Mutating an antibody Fv against a 4Fe-4S dicluster protein

The target was a 4Fe-4S dicluster domain-containing protein.

Target sequence: MASKYSFIIKVDEEKCKGCGLCIGFCPQGVLVISPRRNSKGYHPVEARFQEKCTGCLNCITICPDVAITIYRKISLDREKVKV

Starting Fv, numbered sequentially along each chain: VH: QVQLQQSGPGLVKPSGTLSLTCAVSGAPINDNQFNSWVRQSPGRGLEWIGGITYISSAIYSPSLKSRVTMSVDQPKNQFSLHLTSVTAADTAVYYCARFYRLKEYWGQGTLVTVSS VL: DIQLTQSPSSLSVSVGDRVTITCRASQAITNPIAWYQQKPGKAPKLLLYAARSRGSGVPSRFSGSGSGTDFTLTISSLQPEDFATYYCQHIAYNLFFGGGTKVEIK

Co-folded model of the target and the binder:
């Protein structure tokens, strides 16, 4: 779990309904619709380009399903970013 | 009760700059809500322009990105839109809005006409 | 590049009627659409997102369905406050809306 990225986006794929809001509000293009279906038949988003994330929090702020968490690396550990 | 009050000129000359301000009452602007602008015109329908948070993290529509800036004035509890080099195609009703998940608050709308 | 075509462009209906509005994308889309309601002189209001999930405070008479290219909004029993214009929207790299459907009193 040691990541070279300063921020890591985690998507709860079972909560996500794939509405695309977080994709539209990500200035760095980190998020895309995945080819997978969750148990409810939705195609959840995934953070395919994690290395581009700057930690701006737009995706957390806009997600209607509360499906997105961002972690910030602090030293050798991670801290959940509050919104 | 959270309210958004828009202000700014309703007439802008071609090649000029469209400038609008949205005053937020009933909530502080540093509450992590997403402060957005949307416009509506007969030829283009509803169009999202962009949004900005209180820490000045902004995202703009790709089609407008070269001409648009947004800002937050925390002391005045306001956020603003600037669109440069306007043409008649920018004539629209402009709305400010604040979004947090499923919560949305909208301004009253401002008709801005681009004309000589 | 994706065009959204709504039909019909307007409807003349009575209170209590079932209303169905369609939205067709010019090509199949993987993320589902949203629906907005707008009354004259007022800002748009989110009704549905992810094709069928209701927004905050949206009554259960509003429902949605569809995938790929064809999507529908249904109002099961029209109420007096439902006379408005309805828009579908697709969010991707550009935020694009359909042309709208005006629902008017007969």
């Amino acid at each position: 779990m040691a990541s070279k990225y300063s921020f890591i986006i985690k998507v709860d794929e079972e909560k996500c309904k794939g509405c695309g809001l977080c994709i539209g509000f990500c200035p760095q293009g980190v998020l895309v619709i995945s080819p997978r279906r969750n148990s409810k038949g939705y195609h959840p988003v995934e953070a395919r380009f994690q290395e581009k994330c700057t930690g701006c929090l737009n995706c957390i702020t806009i997600c209607p399903d509360v499906a997105i968490t961002i972690y910030r690396k602090i030293s050798l550990d991670r801290e959940k970013v509050k919104v | 009760q959270v309210q958004l009050q828009q202000s700014g000129p309703g007439l802008v000359k071609p090649s000029g700059t469209l400038s609008l301000t949205c005053a937020v009452s009933g909530a502080p602007i540093n509450d992590n809500q997403f402060n957005s602008w949307v416009r509506q015109s007969p030829g283009r329908g509803l169009e999202w322009i962009g949004g900005i948070t209180y820490i000045s993290s902004a995202i703009y529509s790709p089609s407008l990105k070269s001409r648009v800036t947004m800002s937050v004035d925390q002391p005045k509890n306001q956020f603003s839109l600037h669109l440069t080099s306007v043409t008649a195609a920018d004539t629209a009703v402009y709305y400010c809005a604040r979004f947090y998940r499923l919560k949305e608050y909208w301004g009253q709308g401002t008709l801005v006409t681009v004309s000589s | 590049d994706i065009q959204l075509t709504q039909s019909p462009s307007s409807l003349s209906v009575s209170v209590g009627d079932r209303v169905t509005i369609t939205c067709r994308a010019s090509q199949a889309i993987t993320n589902p659409i949203a629906w907005y309601q707008q009354k004259p002189g007022k800002a748009p209001k989110l009704l549905l997102y992810a094709a069928r999930s209701r927004g905050s405070g949206v009554p259960s008479r509003f429902s949605g369905s569809g995938s790929g290219t064809d999507f529908t909004l249904t109002i099961s029993s029209l109420q007096p406050e439902d006379f408005a214009t309805y828009y579908c929207q697709h969010i991707a790299y550009n935020l694009f809306f359909g042309g709208g459907t005006k629902v008017e009193i007969k």

All structures and binding outcomes here were predicted by computation, not measured.

The first variant was heavy-chain I59Y + light-chain R52S. I59 had rested against target F25, C26 and P27, while R52 had packed against and hydrogen-bonded to target Y42. Engineered into the starting design, the pair loosened predicted binding, so the start remained the incumbent, the best design so far. The variant could not be placed reliably on the target, and either mutation may have been responsible.

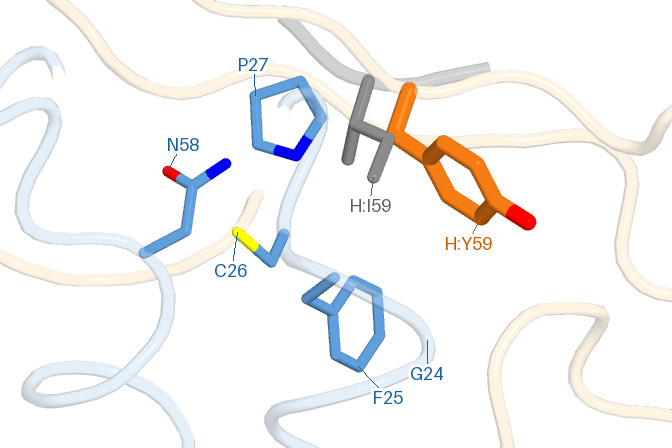
Heavy-chain I59Y overlaid on the earlier pose, with the old side chain gray, the new one orange, and target residues including F25, C26 and P27 blue. Each close-up shows one of several predicted models, with close polar atoms joined by dashes; the text goes by what most predictions agree on, which may be fewer bonds.

Heavy-chain L102F changed a CDR-H3 leucine that lay against target P64. With phenylalanine, predicted binding came out weaker than for the incumbent. No dependable pose emerged, but a rigid ring may fit beside that proline less easily than leucine.

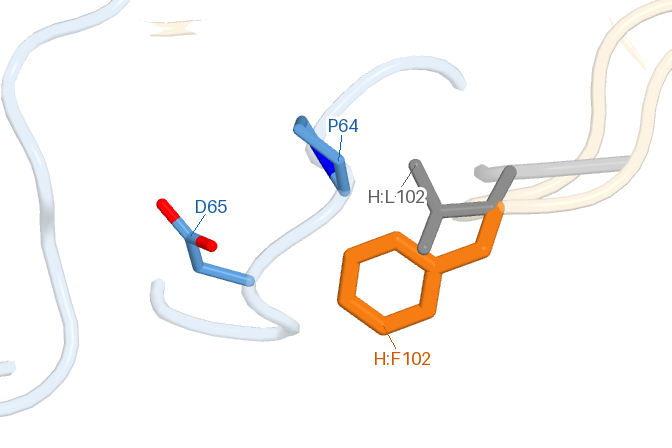
Heavy-chain L102F beside target P64 and D65.

Heavy-chain I55R replaced a CDR-H2 isoleucine that had no consistent target contact. The prediction was a better binder, and the mutation was carried forward. Arginine only grazed target L57, but hydrogen bonds appeared from the backbone of heavy-chain N32 to target T61 and from light-chain R52 to the backbone of target K40. The benefit was perhaps indirect, with a charged residue suiting a largely exposed position.

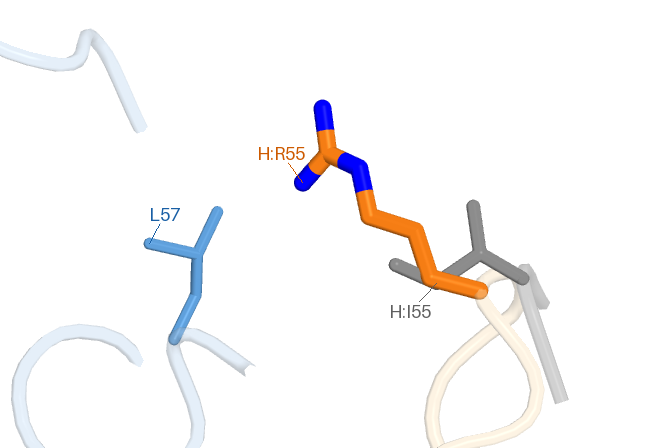
Heavy-chain I55R near target L57.

Heavy-chain I59S + L102F altered the isoleucine on target F25 and P27 and the leucine on target P64. Built into the incumbent, these mutations weakened modelled binding. S59 kept F25 and hydrogen-bonded to the backbone of target G24 but lost P27, while F102 still met P64. Light-chain N31 lost a hydrogen bond to the backbone of target C19. Since L102F had already fared worse alone, serine's own effect was unclear.

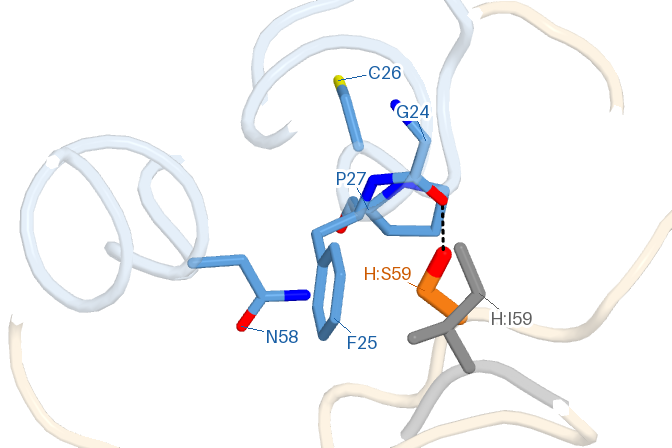
Heavy-chain I59S with target G24, F25 and P27.

Light-chain S53R replaced a CDR-L2 serine that touched and hydrogen-bonded to target K17. With arginine, computed binding came out far weaker than for the incumbent. The complex had no trustworthy arrangement, plausibly because a long, positive side chain would both crowd and repel the lysine.

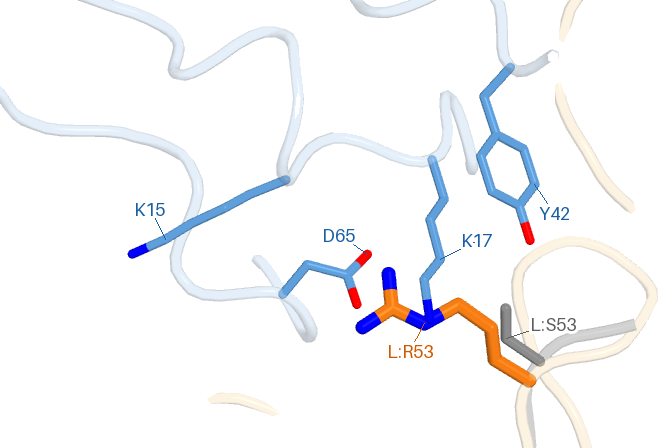
Light-chain S53R overlaid on the earlier pose, with target K15, K17, Y42 and D65.

Heavy-chain Q33A + light-chain P32M changed two marginal contacts: Q33 had brushed target T61, and P32 target K17, G18 and C19. The result was a better predicted binder, and both mutations joined the incumbent. A33 stayed marginal, whereas M32 settled against target C19, G20 and I33, and light-chain A92 gained target I23. Light-chain N31 lost its contacts with target C19 and I33, and light-chain R52 its bond to target K40. Methionine's flexible, nonpolar reach probably helped, although neither mutation was tested alone.

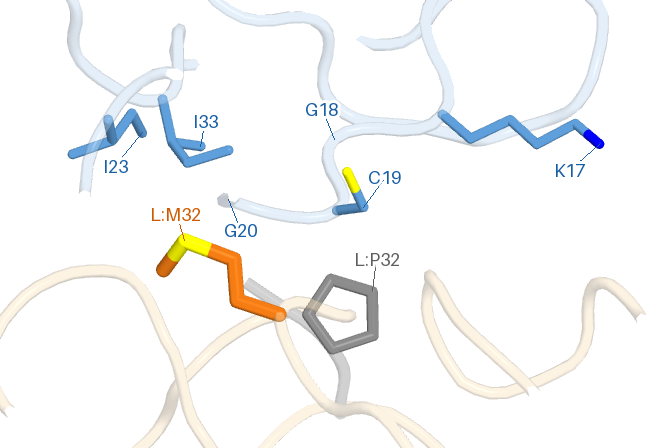
Light-chain P32M with target C19, G20, I23 and I33.

Light-chain A50T enlarged a CDR-L2 alanine tucked against target K17 and C19. Introduced into the incumbent, it greatly loosened predicted binding. No reliable binding geometry was found. Threonine branches close to the backbone, and the site may have had too little room for that.

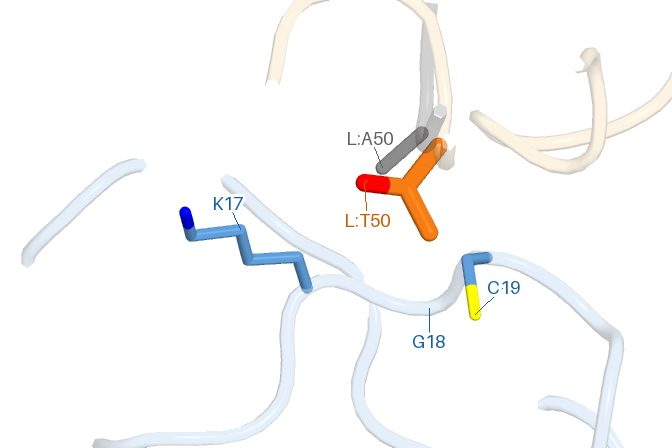
Light-chain A50T overlaid on the earlier pose, with target K17, G18 and C19.

Heavy-chain S57Q lengthened a CDR-H2 serine that skimmed target P27 and N58. With glutamine, modelled binding came out about equal to that of the incumbent, which was retained. Q57 found no lasting partner, and heavy-chain F34 lost contact with target I62. The position apparently contributed little in this design.

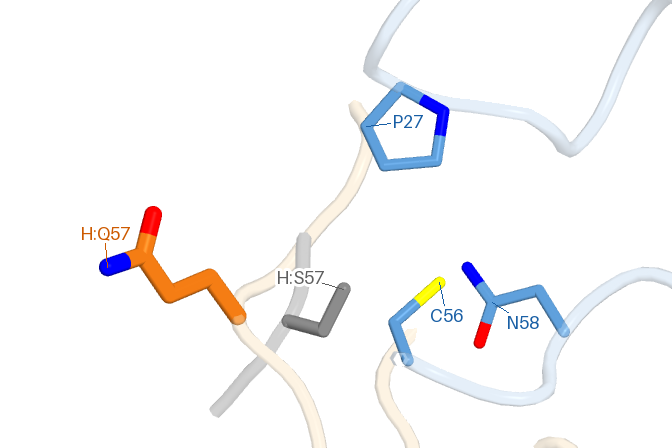
Heavy-chain S57Q near target P27, C56 and N58.

Heavy-chain I59T + light-chain I91Q made two nonpolar positions polar. I59 had contacted target F25 and P27, and I91, in CDR-L3, target L21 and F25. The computed verdict was a far worse binder, with no well-defined pose. Withdrawing hydrophobic cover from F25 on both chains at once was a likely cause, though the two effects could not be separated.

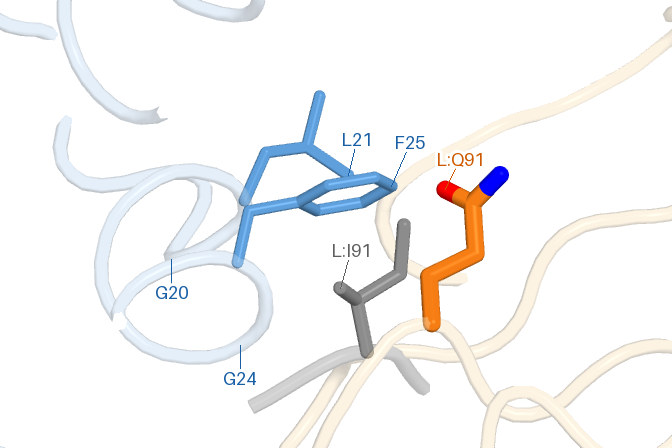
Light-chain I91Q with target G20, L21, G24 and F25.

In heavy-chain Y100G + light-chain I91Y, the original tyrosine had only grazed target T61 and V83, while the isoleucine lay on target L21 and F25. Placed in the incumbent, the pair loosened predicted binding. G100 remained at the fringe of T61. Y91 packed against target C19, G20 and L21 and hydrogen-bonded to the C19 backbone, but it and heavy-chain W48 both lacked contact with F25. Light-chain M32 traded target C19 and I33 for I23, and heavy-chain N32 gained a hydrogen bond to T61. The larger ring may have disturbed neighbouring packing, or glycine may have made CDR-H3 too flexible.

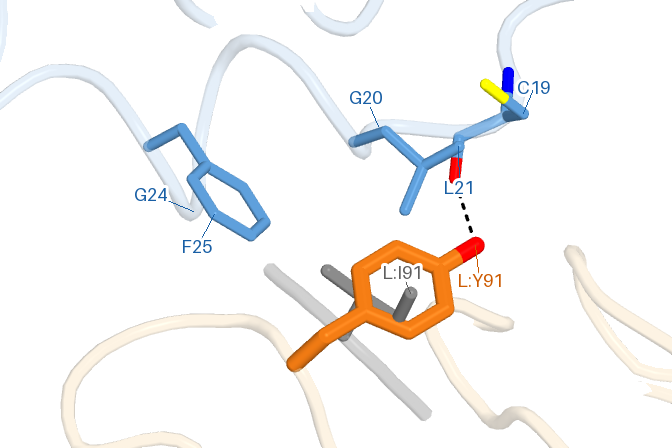
Light-chain I91Y with target C19, G20, L21 and F25.

Heavy-chain L102F + light-chain I91Y put rings in place of the leucine on target P64 and the isoleucine on target L21 and F25. With both, expected binding came out far weaker than for the incumbent. The Fv could not be positioned with confidence. Each mutation had appeared in variants that fared worse, and together they may have crowded two parts of the interface.

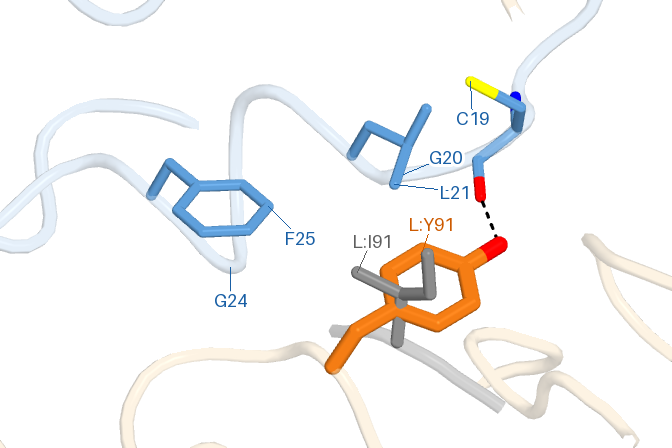
Light-chain I91Y beside target L21, G24 and F25.

Heavy-chain F34M + I59T changed two neighbours of target F25, with F34 also contacting target I62 and I59 target P27. The prediction was a far worse binder, whose placement remained uncertain. Losing an aromatic ring and shrinking the isoleucine probably eroded the nonpolar packing around F25, though neither change was isolated.

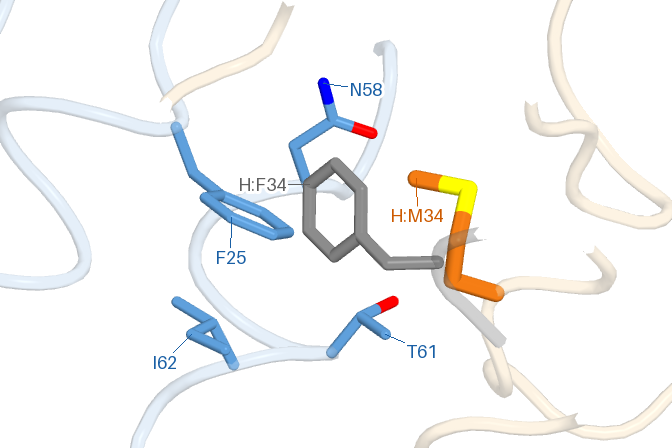
Heavy-chain F34M with target F25, N58, T61 and I62.

Heavy-chain F99L + light-chain A50S replaced a phenylalanine in light contact with target T61 and I62 and the alanine on target K17 and C19. Engineered into the incumbent, the pair weakened computed binding. L99 packed against I62, and S50 kept both partners while hydrogen-bonding to their backbones. Light-chain R52 and S53 gained hydrogen bonds to the target's K40 backbone and Y42, respectively, while light-chain Y49 lost packing against target D65. These contacts, mostly gains, did not explain the outcome.

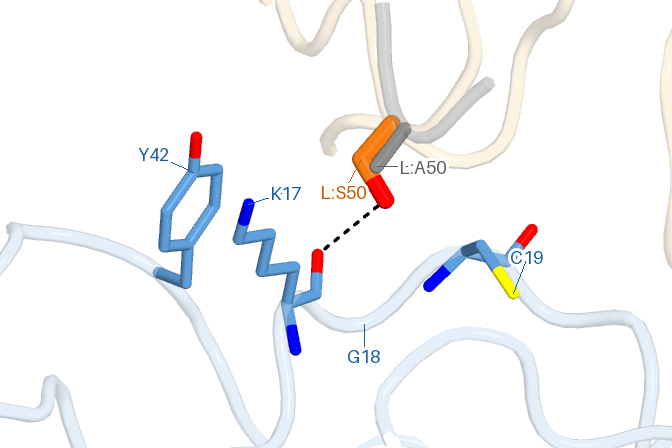
Light-chain A50S with target K17, G18, C19 and Y42.

Heavy-chain N32P replaced a CDR-H1 asparagine that touched target V83 and hydrogen-bonded through its backbone to target T61. With proline, predicted binding came out stronger than for the incumbent, and the mutation was kept. P32 retained V83 without that hydrogen bond, while heavy-chain T53 newly packed against target N58, and heavy-chain Y54 against T61 and V83. Proline restricts the backbone and may have shaped CDR-H1 so that CDR-H2 could sit closer.

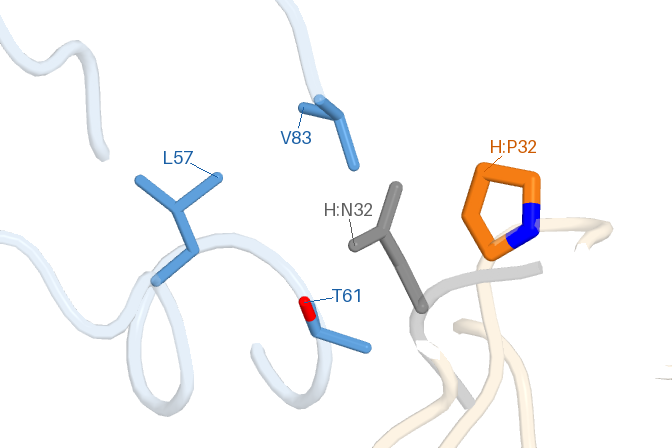
Heavy-chain N32P with target L57, T61 and V83.

Heavy-chain F34Y added a hydroxyl to the ring lying against target F25 and I62. The outcome was essentially no change in modelled binding, and the incumbent stood. Tyrosine kept both contacts, suggesting that the ring did the work and the hydroxyl was merely tolerated.

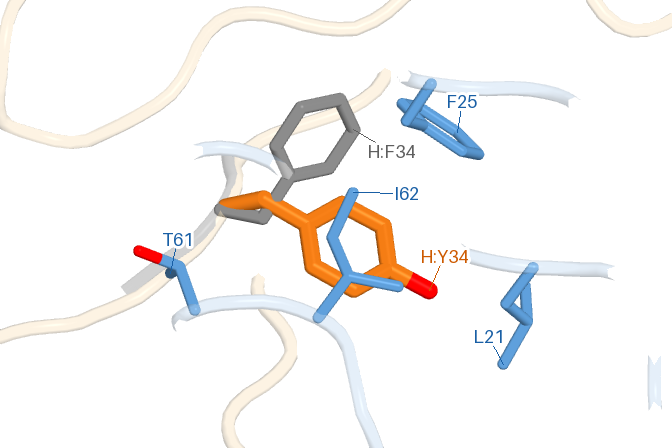
Heavy-chain F34Y with target L21, F25, T61 and I62.

Light-chain M32W + R52M altered the methionine on target C19, G20 and I33 and the arginine on target Y42. Added to the incumbent, these mutations sharply loosened predicted binding. W32 kept methionine's partners, added target I23 and hydrogen-bonded to the backbone of target G18, but M52 scarcely reached Y42. Light-chain N31 gained a bond to the backbone of target K17, and light-chain I91 gained target C19. Across the interface, heavy-chain Y54 lost target T61 and V83, and heavy-chain S57 lost a hydrogen bond to target N58. Tryptophan may have tilted the Fv away from those heavy-chain contacts, or the diminished Y42 contact may have mattered.

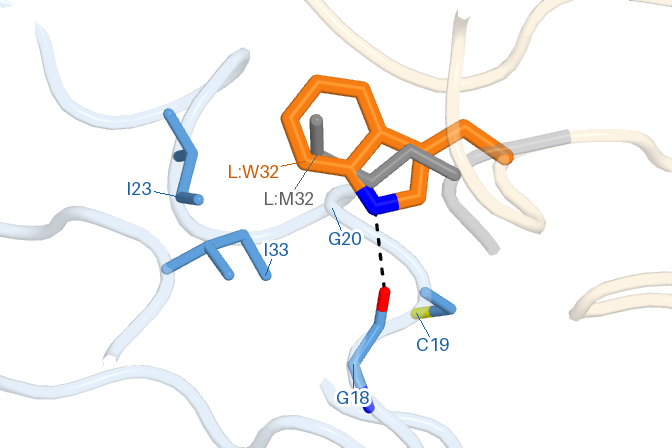
Light-chain M32W with target G18, C19, G20, I23 and I33.

The best design overall carried heavy-chain N32P + Q33A + I55R and light-chain P32M. It was predicted to bind far better than the start, with a confidently modelled interface.

Final Fv: VH: QVQLQQSGPGLVKPSGTLSLTCAVSGAPINDPAFNSWVRQSPGRGLEWIGGITYRSSAIYSPSLKSRVTMSVDQPKNQFSLHLTSVTAADTAVYYCARFYRLKEYWGQGTLVTVSS VL: DIQLTQSPSSLSVSVGDRVTITCRASQAITNMIAWYQQKPGKAPKLLLYAARSRGSGVPSRFSGSGSGTDFTLTISSLQPEDFATYYCQHIAYNLFFGGGTKVEIK

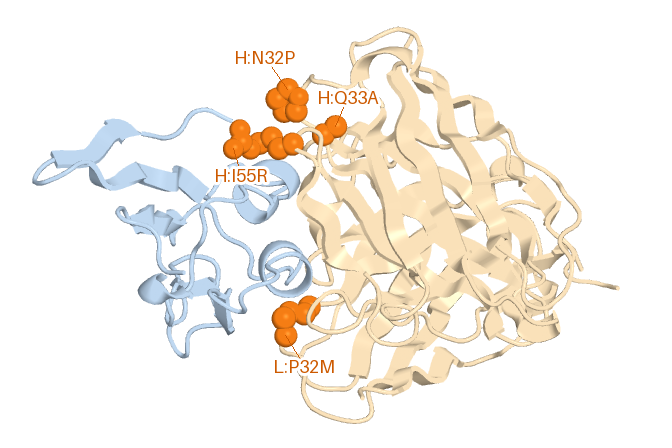
The whole final complex, with the target pale blue, the Fv pale orange and side chains that differ from the start as orange spheres.

Against this target, the predictions favored nonpolar cover for target L21, F25 and I62: an aromatic ring at heavy-chain 34, either phenylalanine or tyrosine, and isoleucines at heavy-chain 59 and light-chain 91, supported by heavy-chain W48 and light-chain L95. Near target K17 they favored small residues, light-chain A50 and S53, alongside light-chain Y49 hydrogen-bonding to target K17 and D65 and light-chain R52 resting on target Y42. Medium-sized hydrophobic side chains suited light-chain 32, with methionine on target C19, G20 and I33, and heavy-chain 102, with leucine on target P64. At the heavy-chain edge, the preferred residues were proline at 32 and arginine at 55.

The predictions disfavored arginine at light-chain 53, threonine at light-chain 50 and phenylalanine at heavy-chain 102. On the less certain evidence of paired mutations, they also argued against polar replacements for the isoleucines around target F25 and large rings at light-chain 32 or 91. Several variants gained hydrogen bonds yet were predicted to bind worse, so preserving the fit of both chains appeared to matter more than adding local contacts.